The target is S-adenosylmethionine tRNA ribosyltransferase from Mycobacterium, possibly a single domain of it.

Target sequence: MVDELRRVLAGGGAAARHAEIALGEGPLRQRLSASIRALAEHRGPRSSICPSDAARAVGGNDWRDLMADAYGAARELAKGGSIEITQRGAVLDPAGQWRGPIRIRSTGRRS

Starting nanobody, numbered sequentially along the chain: DVQLVESGGGLVQPGGSLRLSCAASESVSRFYSIAWYRQGPGEQRELVAVILPNGLTVYADSVKGRFTISRDNAKNMVYLLMSNLRPEDTAVYYCNRLFGNPWGQGTQVTVSS

Computed backbone of the complex, before any changes:
Amino acid sequence: MVDELRRVLAGGGAAARHAEIALGEGPLRQRLSASIRALAEHRGPRSSICPSDAARAVGGNDWRDLMADAYGAARELAKGGSIEITQRGAVLDPAGQWRGPIRIRSTGRRS
Amino acid sequence: DVQLVESGGGLVQPGGSLRLSCAASESVSRFYSIAWYRQGPGEQRELVAVILPNGLTVYADSVKGRFTISRDNAKNMVYLLMSNLRPEDTAVYYCNRLFGNPWGQGTQVTVSS
């Protein structure tokens, strides 16, 4: 996943600023949010990522330790409208209580 | 208003090597991603390589395996080592903060047989 962030950064465009933040040395939650944005936007709204893709991109082999923060970042981004959280094809309420595997996809650009 | 100064360009034969230098302030060198860009005649400026403050490097596909970006924090310098140069690498090379402005004068690299 780090290599995907590198490709996003090298490609330029709007997602590249997110990729730079994700690869940088800022606060963990900010890096995870940026990783979700960069990866989801790069794959486009017809594809999806899981929270572990973002956690692996930031934490490498220690990615499991980051999963709670990755879910939290995904909820915040979904509340802001830049992504959707889905499960079994249904869009979930980001404030709801859901369990089990989820997917993340871009909704398109937000200001 | 941060300025970076490029140097080290020149005329080189195909297959040759050249090292470009980018002098930056201490704050820019420590806290910003530094990128090399290039612009050939009549072309748009393109990203060549990036080095992040944590030392991570990123390369355009066109230069992977041939170019190496590096940083010497003690000297506040960023370098681009270019190996196995080809005529298509001929361009004015610029260093800047990633997504930064303004641009310096650049340094001309000419690869000619």
């Amino acid at each position: 996943m780090v290599d995907e962030l590198r490709r996003v950064l090298a490609g330029g465009g709007a997602a590249a600023r997110h990729a730079e933040i994700a690869l940088g040395e800022g606060p963990l939650r900010q890096r995870l949010s940026a990783s979700i944005r960069a990866l989801a936007e790069h794959r486009g709204p017809r594809s999806s990522i899981c929270p572990s893709d973002a956690a692996r991109a930031v934490g490498g082999n220690d990615w499991r330790d980051l999963m709670a923060d990755a879910y939290g970042a995904a909820r915040e981004l979904a509340k802001g409208g830049s992504i959707e959280i889905t499960q079994r094809g249904a869009v979930l309420d980001p404030a709801g209580q859901w369990r089990g595997p989820i997917r993340i996809r871009s909704t398109g650009r937000r200001s | 208003d941060v300025q970076l100064v490029e140097s080290g360009g020149g005329l080189v034969q195909p297959g040759g090597s050249l090292r470009l230098s980018c002098a930056a302030s201490e704050s820019v060198s420590r806290f910003y991603s530094i990128a090399w860009y290039r612009q050939g005649p009549g072309e748009q400026r393109e990203l060549v390589a990036v080095i992040l403050p944590n030392g991570l490097t990123v390369y355009a596909d066109s230069v992977k395996g041939r170019f190496t970006i590096s940083r010497d924090n003690a000297k506040n310098m960023v370098y681009l080592l270019m190996s196995n140069l080809r005529p298509e690498d001929t361009a004015v090379y610029y260093c800047n903060r990633l997504f930064g402005n303004p641009w310096g004068q650049g340094t001309q690299v000419t690869v000619s047989s």

All structures and effects on binding here are computational predictions, not measurements.

## Step 1: L52V and P53L

Does the nanobody gain or lose affinity with L52V and P53L in CDR2? It is predicted to lose affinity. In the starting design, our baseline, L52 rests against the target's L23, while P53 makes no lasting contact. The variant cannot be placed confidently. Valine's shorter reach or the loss of proline's rigidity could be responsible.

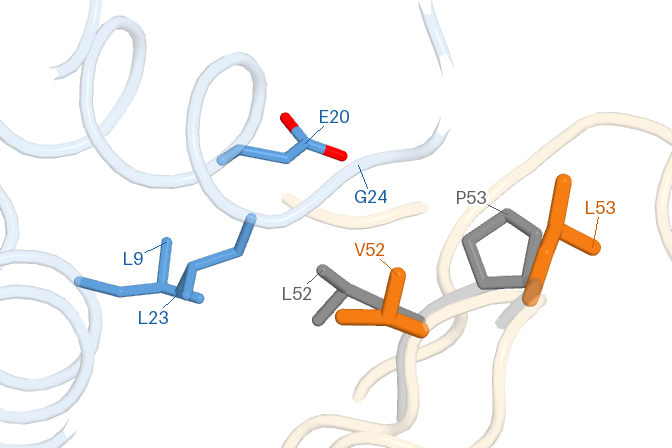
L52V and P53L overlaid on the baseline pose near target L9, E20 and L23, with old side chains gray, new ones orange and target residues blue. Throughout, dashed lines are the polar contacts of just the one model drawn; the discussion ignores those that don't recur across predictions.

## Step 2: F99M

Does F99M in CDR3 make a better or a worse binder? A worse one, by prediction. The ring of F99 lies against the target's A16 and R17. Methionine yields no reliable pose, perhaps because a flexible chain covers that patch less well than a flat ring.

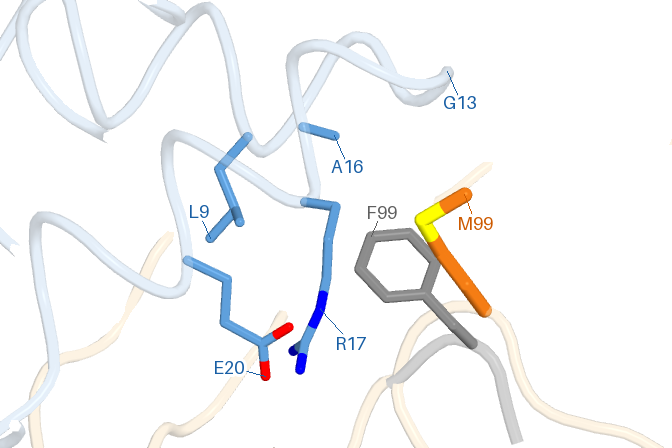
F99M beside target A16, R17 and E20.

## Step 3: P53S and L98H

Are P53S and L98H likely to reinforce the interaction? No, they likely undermine it. P53 has no settled partner, but L98 in CDR3 leans on the target's E20. Histidine puts a polar ring there, and the variant's placement is uncertain, with neither substitution isolated.

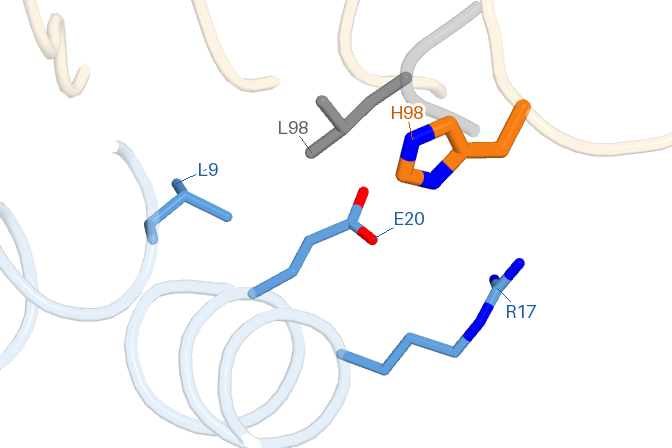
L98H overlaid on the baseline pose near target L9, R17 and E20.

## Step 4: T57Y and F99W

Is the variant with T57Y and F99W a stronger binder? No, it is predicted to be weaker. T57 in CDR2 only grazes the target's R6, while F99 covers target A16 and R17. Both replacements add bulk and may crowd the interface, though no dependable pose emerges to show it.

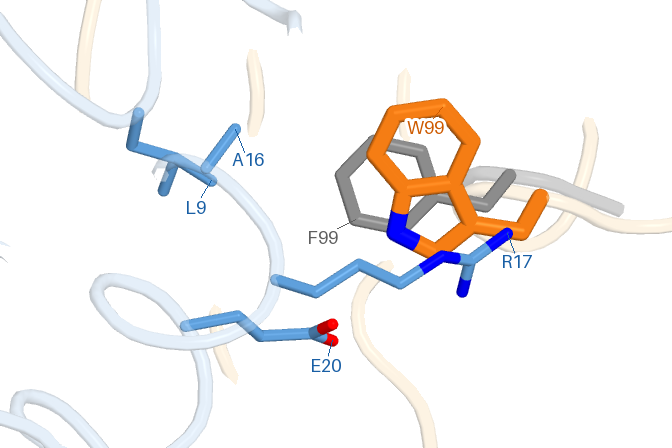
F99W overlaid on the baseline pose near target A16, R17 and E20.

## Step 5: T57V and L98W

Is there any binding benefit from T57V and L98W? None; the pair is a predicted liability. Valine removes the hydroxyl of T57, at the fringe of target R6, and tryptophan puts a large ring where L98 meets target E20. The new contacts are unresolved, and either change could be the cause.

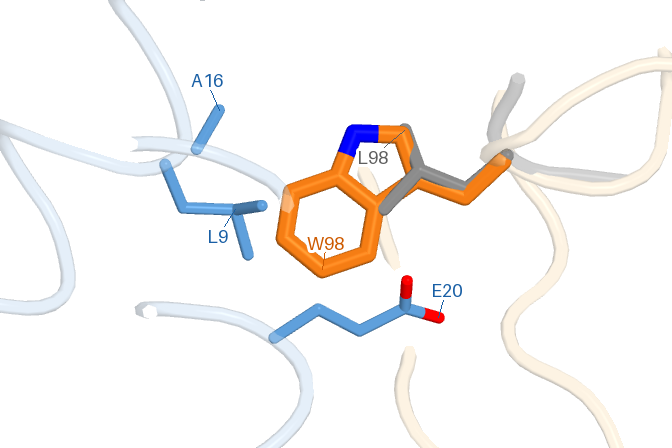
L98W overlaid on the baseline pose near target L9, A16 and E20.

## Step 6: V58W

Would you keep V58W or drop it? Drop it, as modelled binding suffers. V58 in CDR2 nestles against R6, L9 and A10 on a target helix. Tryptophan gives no trustworthy pose, suggesting too little room for so large a side chain.

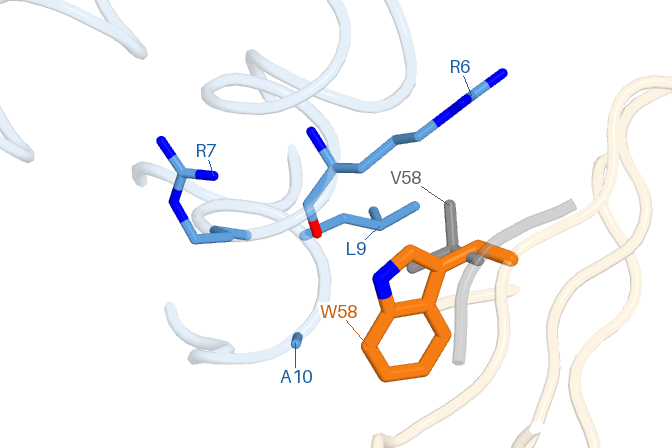
V58W beside target R6, L9 and A10.

## Step 7: L56M and T57S

Do L56M and T57S raise or lower affinity? They lower predicted affinity. L56 in CDR2 spans the target's R6 and L23, and T57 brushes that same arginine. Both replacements give up a branched side chain, which may loosen the fit, but the pose is too uncertain to tell.

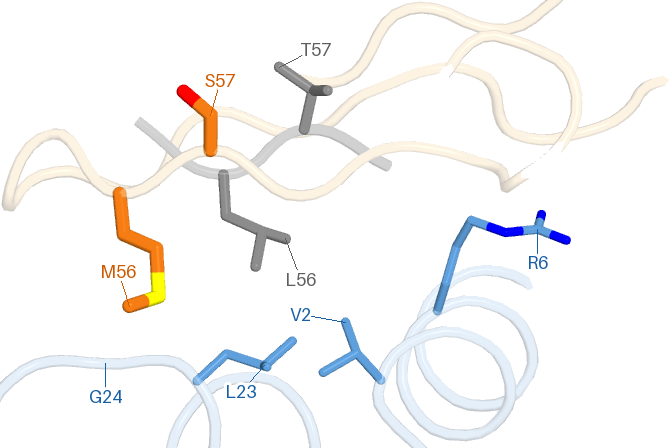
L56M and T57S beside target R6 and L23.

## Step 8: L56Q and F99D

Do L56Q and F99D turn this into a better or a worse binder? A worse binder is predicted. Two hydrophobic residues become polar: L56 against target R6 and L23, and F99 against target A16 and R17. Aspartate could in principle pair with R17, but no convincing pose appears. Lost nonpolar packing is a plausible cause.

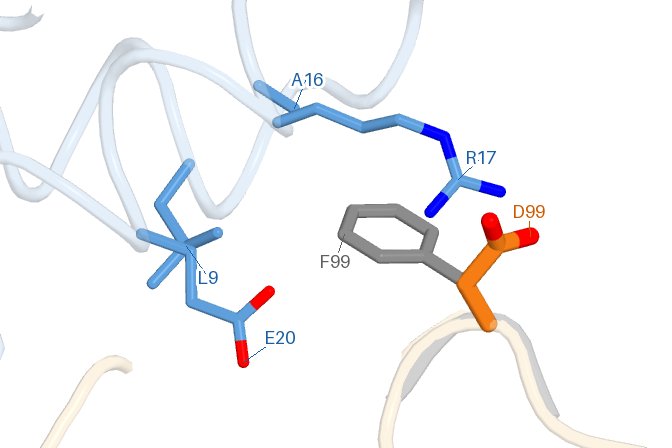
F99D overlaid on the baseline pose near target A16, R17 and E20.

## Step 9: S33D

Is S33D in CDR1 likely to strengthen the interaction? No, it likely weakens it. S33 hydrogen-bonds to the target's E20. Aspartate replaces a hydrogen-bond donor with a negative charge that would probably repel the glutamate, and the variant finds no clear position on the target.

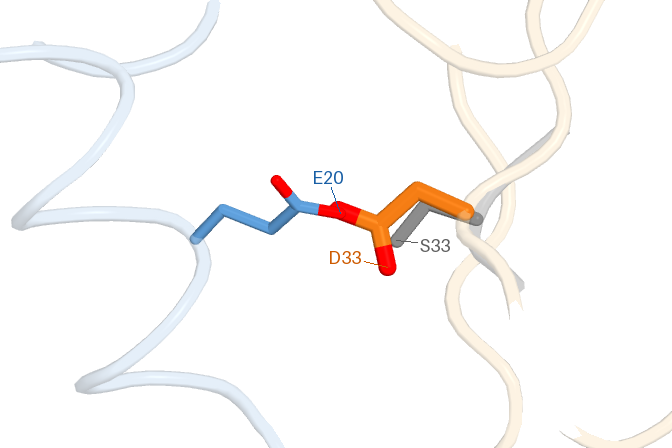
S33D overlaid on the baseline pose near target E20.

## Step 10: V28L and R30S

Does the variant with V28L and R30S bind more strongly? Yes, it is predicted to, and it becomes the baseline. Neither CDR1 position touches the target consistently before or after, so contacts do not explain the gain. An indirect effect on loop shape or charge is possible.

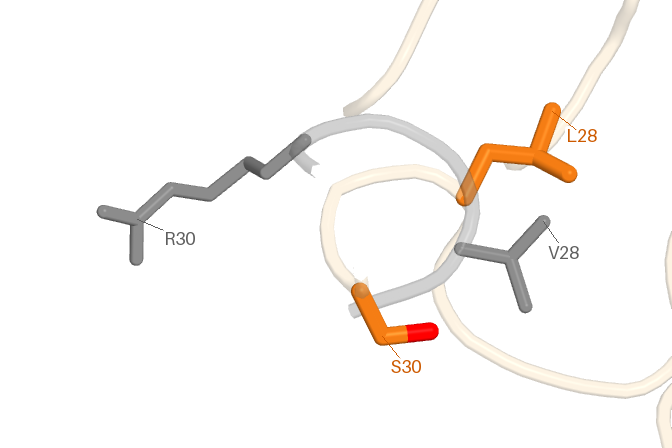
V28L and R30S, with no target residue close enough to draw.

## Step 11: V58A

Does V58A bring any binding benefit? Yes, a predicted benefit, and it joins the baseline. Alanine keeps valine's contacts with target R6 and L9 but gives up A10. Meanwhile, the binder's V50 now meets target L9, and the backbone of its T57 hydrogen-bonds to target R6. Together with V58W, this suggests that a small side chain lets CDR2 settle closer to the helix.

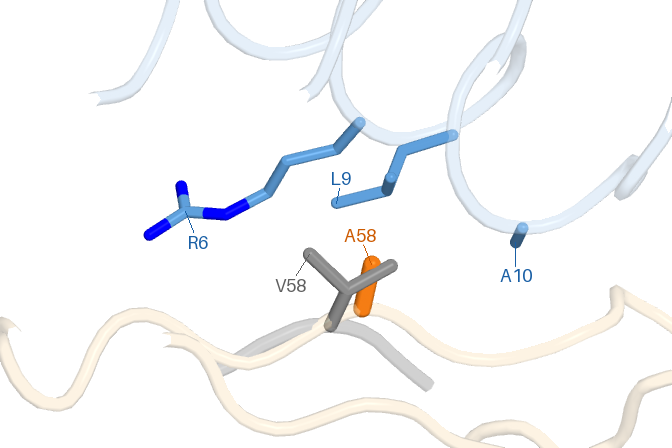
V58A beside target R6, L9 and A10.

## Step 12: Y32G and L56I

Would you keep or drop Y32G and L56I? Keep them; computed binding improves, giving a new baseline. Position 32 in CDR1 has no regular target contact as tyrosine or glycine. I56 holds on to target L23 but loses leucine's contact with R6. No added contact explains the gain, and neither substitution can take the credit alone.

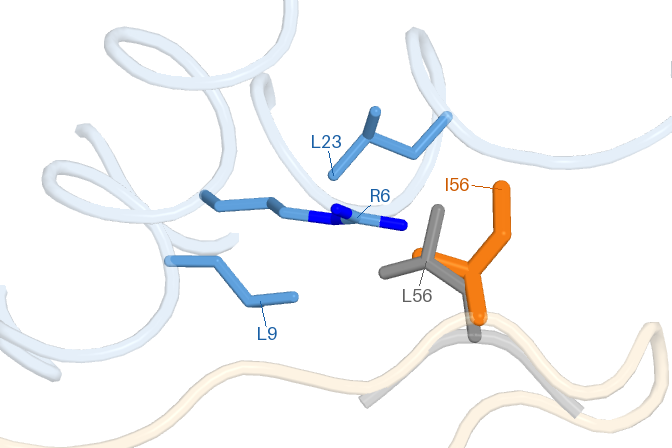
L56I beside target R6, L9 and L23.

## Step 13: F31L and S33N

Is affinity gained or lost with F31L and S33N? Predicted affinity falls sharply. Position 31 stays without a steady partner. N33 retains serine's hydrogen bond to target E20 and also presses against that residue. The contacts do not account for so large a loss.

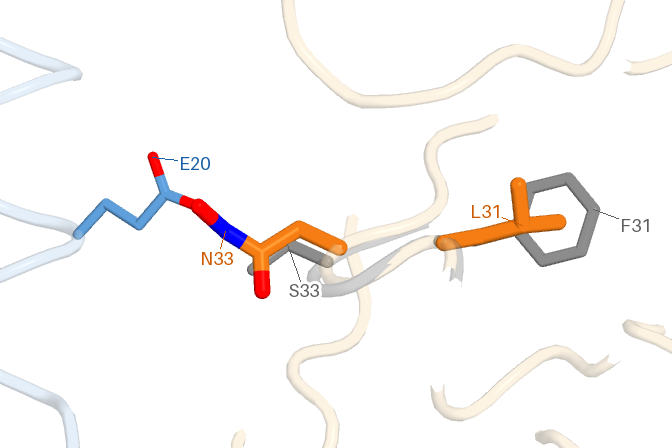
S33N and F31L, shown with target E20.

## Step 14: S33N and I34M

Do S33N and I34M make the binder better or worse? Worse, in the prediction. N33 again bonds to target E20, and neither I34 nor M34 engages the target consistently. The binder's L52 picks up target L9, but its L98 loses E20. The larger asparagine may shift the fit around the glutamate.

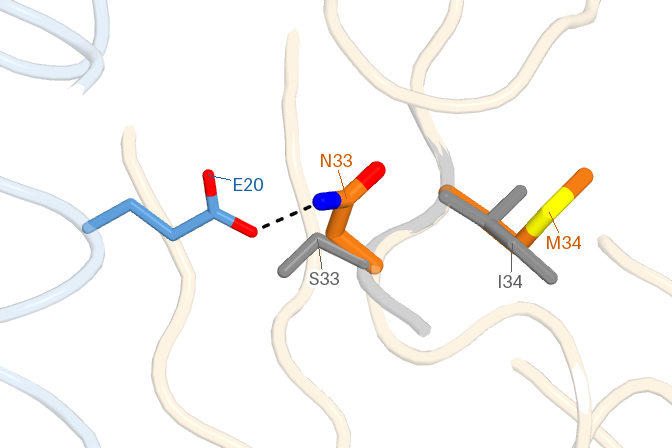
S33N and I34M, shown with target E20.

## Step 15: S33N and N101T

Are S33N and N101T likely to reinforce binding? No, they likely undermine it. Position 101 in CDR3 has no stable contact either way. N33 keeps the bond to target E20, while the binder's L52 again gains target L9 and its L98 loses E20. S33N is never tested alone, but as the change shared by these three losses it is the likeliest cause.

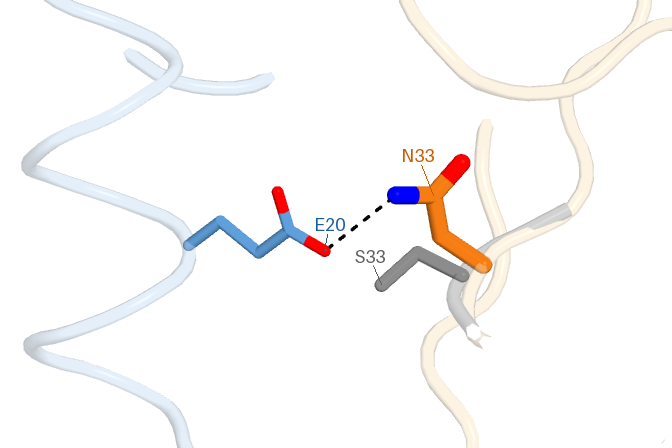
S33N beside target E20.

## Step 16: P53S

Is the P53S variant a stronger binder? No, it is predicted to bind about as well, and the baseline keeps proline. Neither residue makes a persistent target contact. This tolerance points toward L98H as the problem in step 3, although the baseline has since changed.

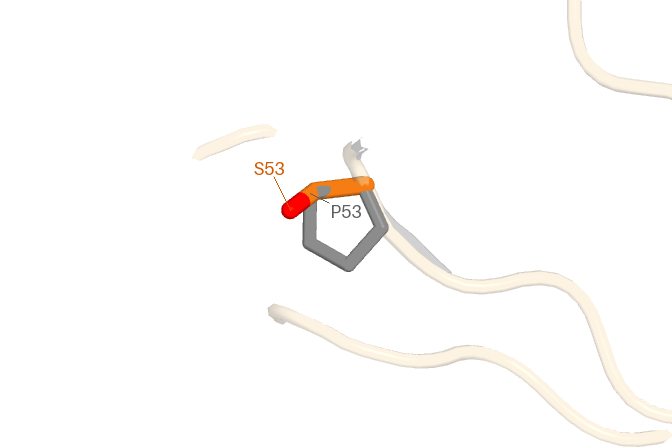
P53S, with no target residue close enough to draw.

## Step 17: L52I

Is there a binding benefit from L52I? Neither benefit nor harm is predicted, so L52 stays. Isoleucine sits against target L23 just as leucine does, suggesting that either shape supplies enough hydrophobic surface.

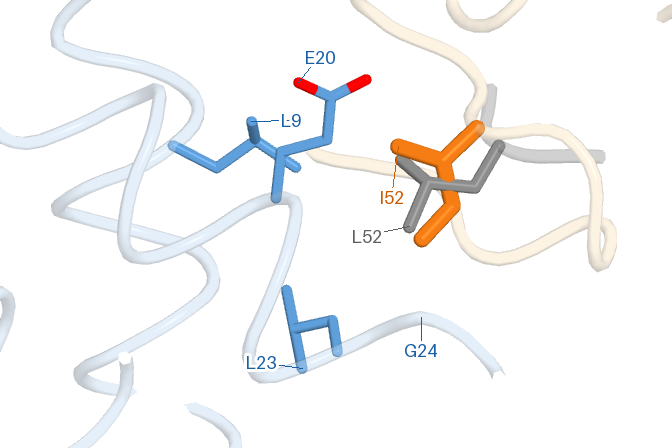
L52I beside target L9, E20 and L23.

## Step 18: I56E and A58P

Would you keep I56E and A58P or drop them? Drop them; modelled binding suffers badly. I56 lies against target L23, and A58 against target R6 and L9, but the variant has no credible pose. Glutamate brings charge to a hydrophobic contact, and proline may distort the backbone beside T57's hydrogen bond. Either could do the damage.

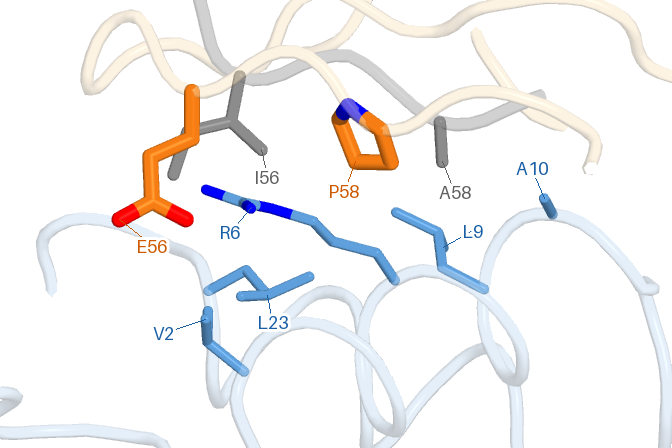
A58P and I56E beside target R6, L9, A10 and L23.

## Step 19: N54P

Does N54P in CDR2 gain or lose affinity? It is expected to lose affinity. N54 hydrogen-bonds to the backbone of target L23 and touches target E25. Proline keeps the E25 contact but cannot donate a hydrogen bond. The binder's L52 gains target L9, which apparently does not compensate.

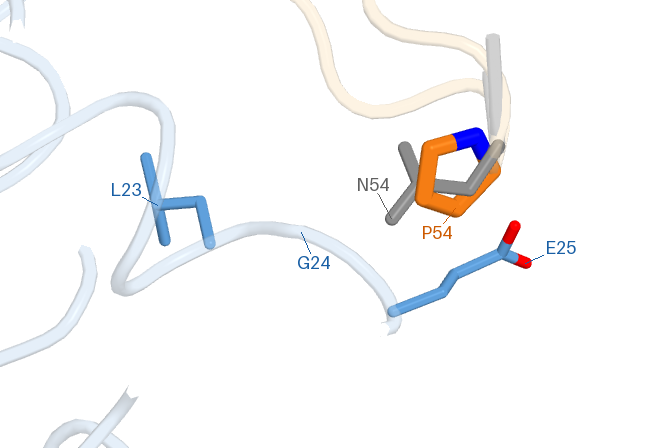
N54P beside target L23, G24 and E25.

## What this target wants

The best design is the baseline from step 12, carrying V28L, R30S, Y32G, L56I and V58A. Its predicted binding is far better than the starting design's, with moderate confidence in the interface.

Final sequence: DVQLVESGGGLVQPGGSLRLSCAASESLSSFGSIAWYRQGPGEQRELVAVILPNGITAYADSVKGRFTISRDNAKNMVYLLMSNLRPEDTAVYYCNRLFGNPWGQGTQVTVSS

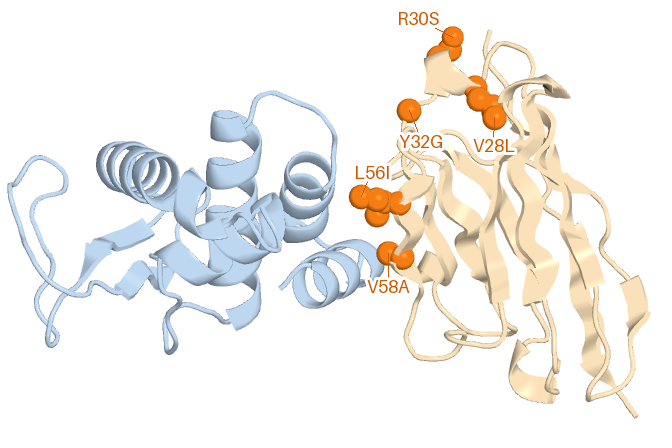
The final complex, with the target pale blue, the binder pale orange and side chains that differ from the start as orange spheres.

Along the target's R6, L9 and A10, the predictions favor a close, nonpolar fit. Alanine at binder position 58 is the only substitution that helps in isolation, with V50 reaching target L9 and the T57 backbone bonding to R6. The framework's L47 covers target A10. Tryptophan at 58 is disfavored, and proline is suspect.

Around the target's L23, they favor branched hydrophobic side chains: leucine or isoleucine at binder position 52, and isoleucine at 56, where polar or charged replacements appear only in losing pairs. Binder N54 supplies a hydrogen bond to the L23 backbone that seems worth preserving.

At the target's E20, they favor a small, neutral donor, the binder's S33, with L98 packed against the same glutamate. The binder's F99 remains the preferred cover for target A16 and R17. The changes to avoid here are aspartate at 33, methionine at 99 and, on the evidence of paired substitutions only, asparagine at 33, histidine or tryptophan at 98, and tryptophan or aspartate at 99.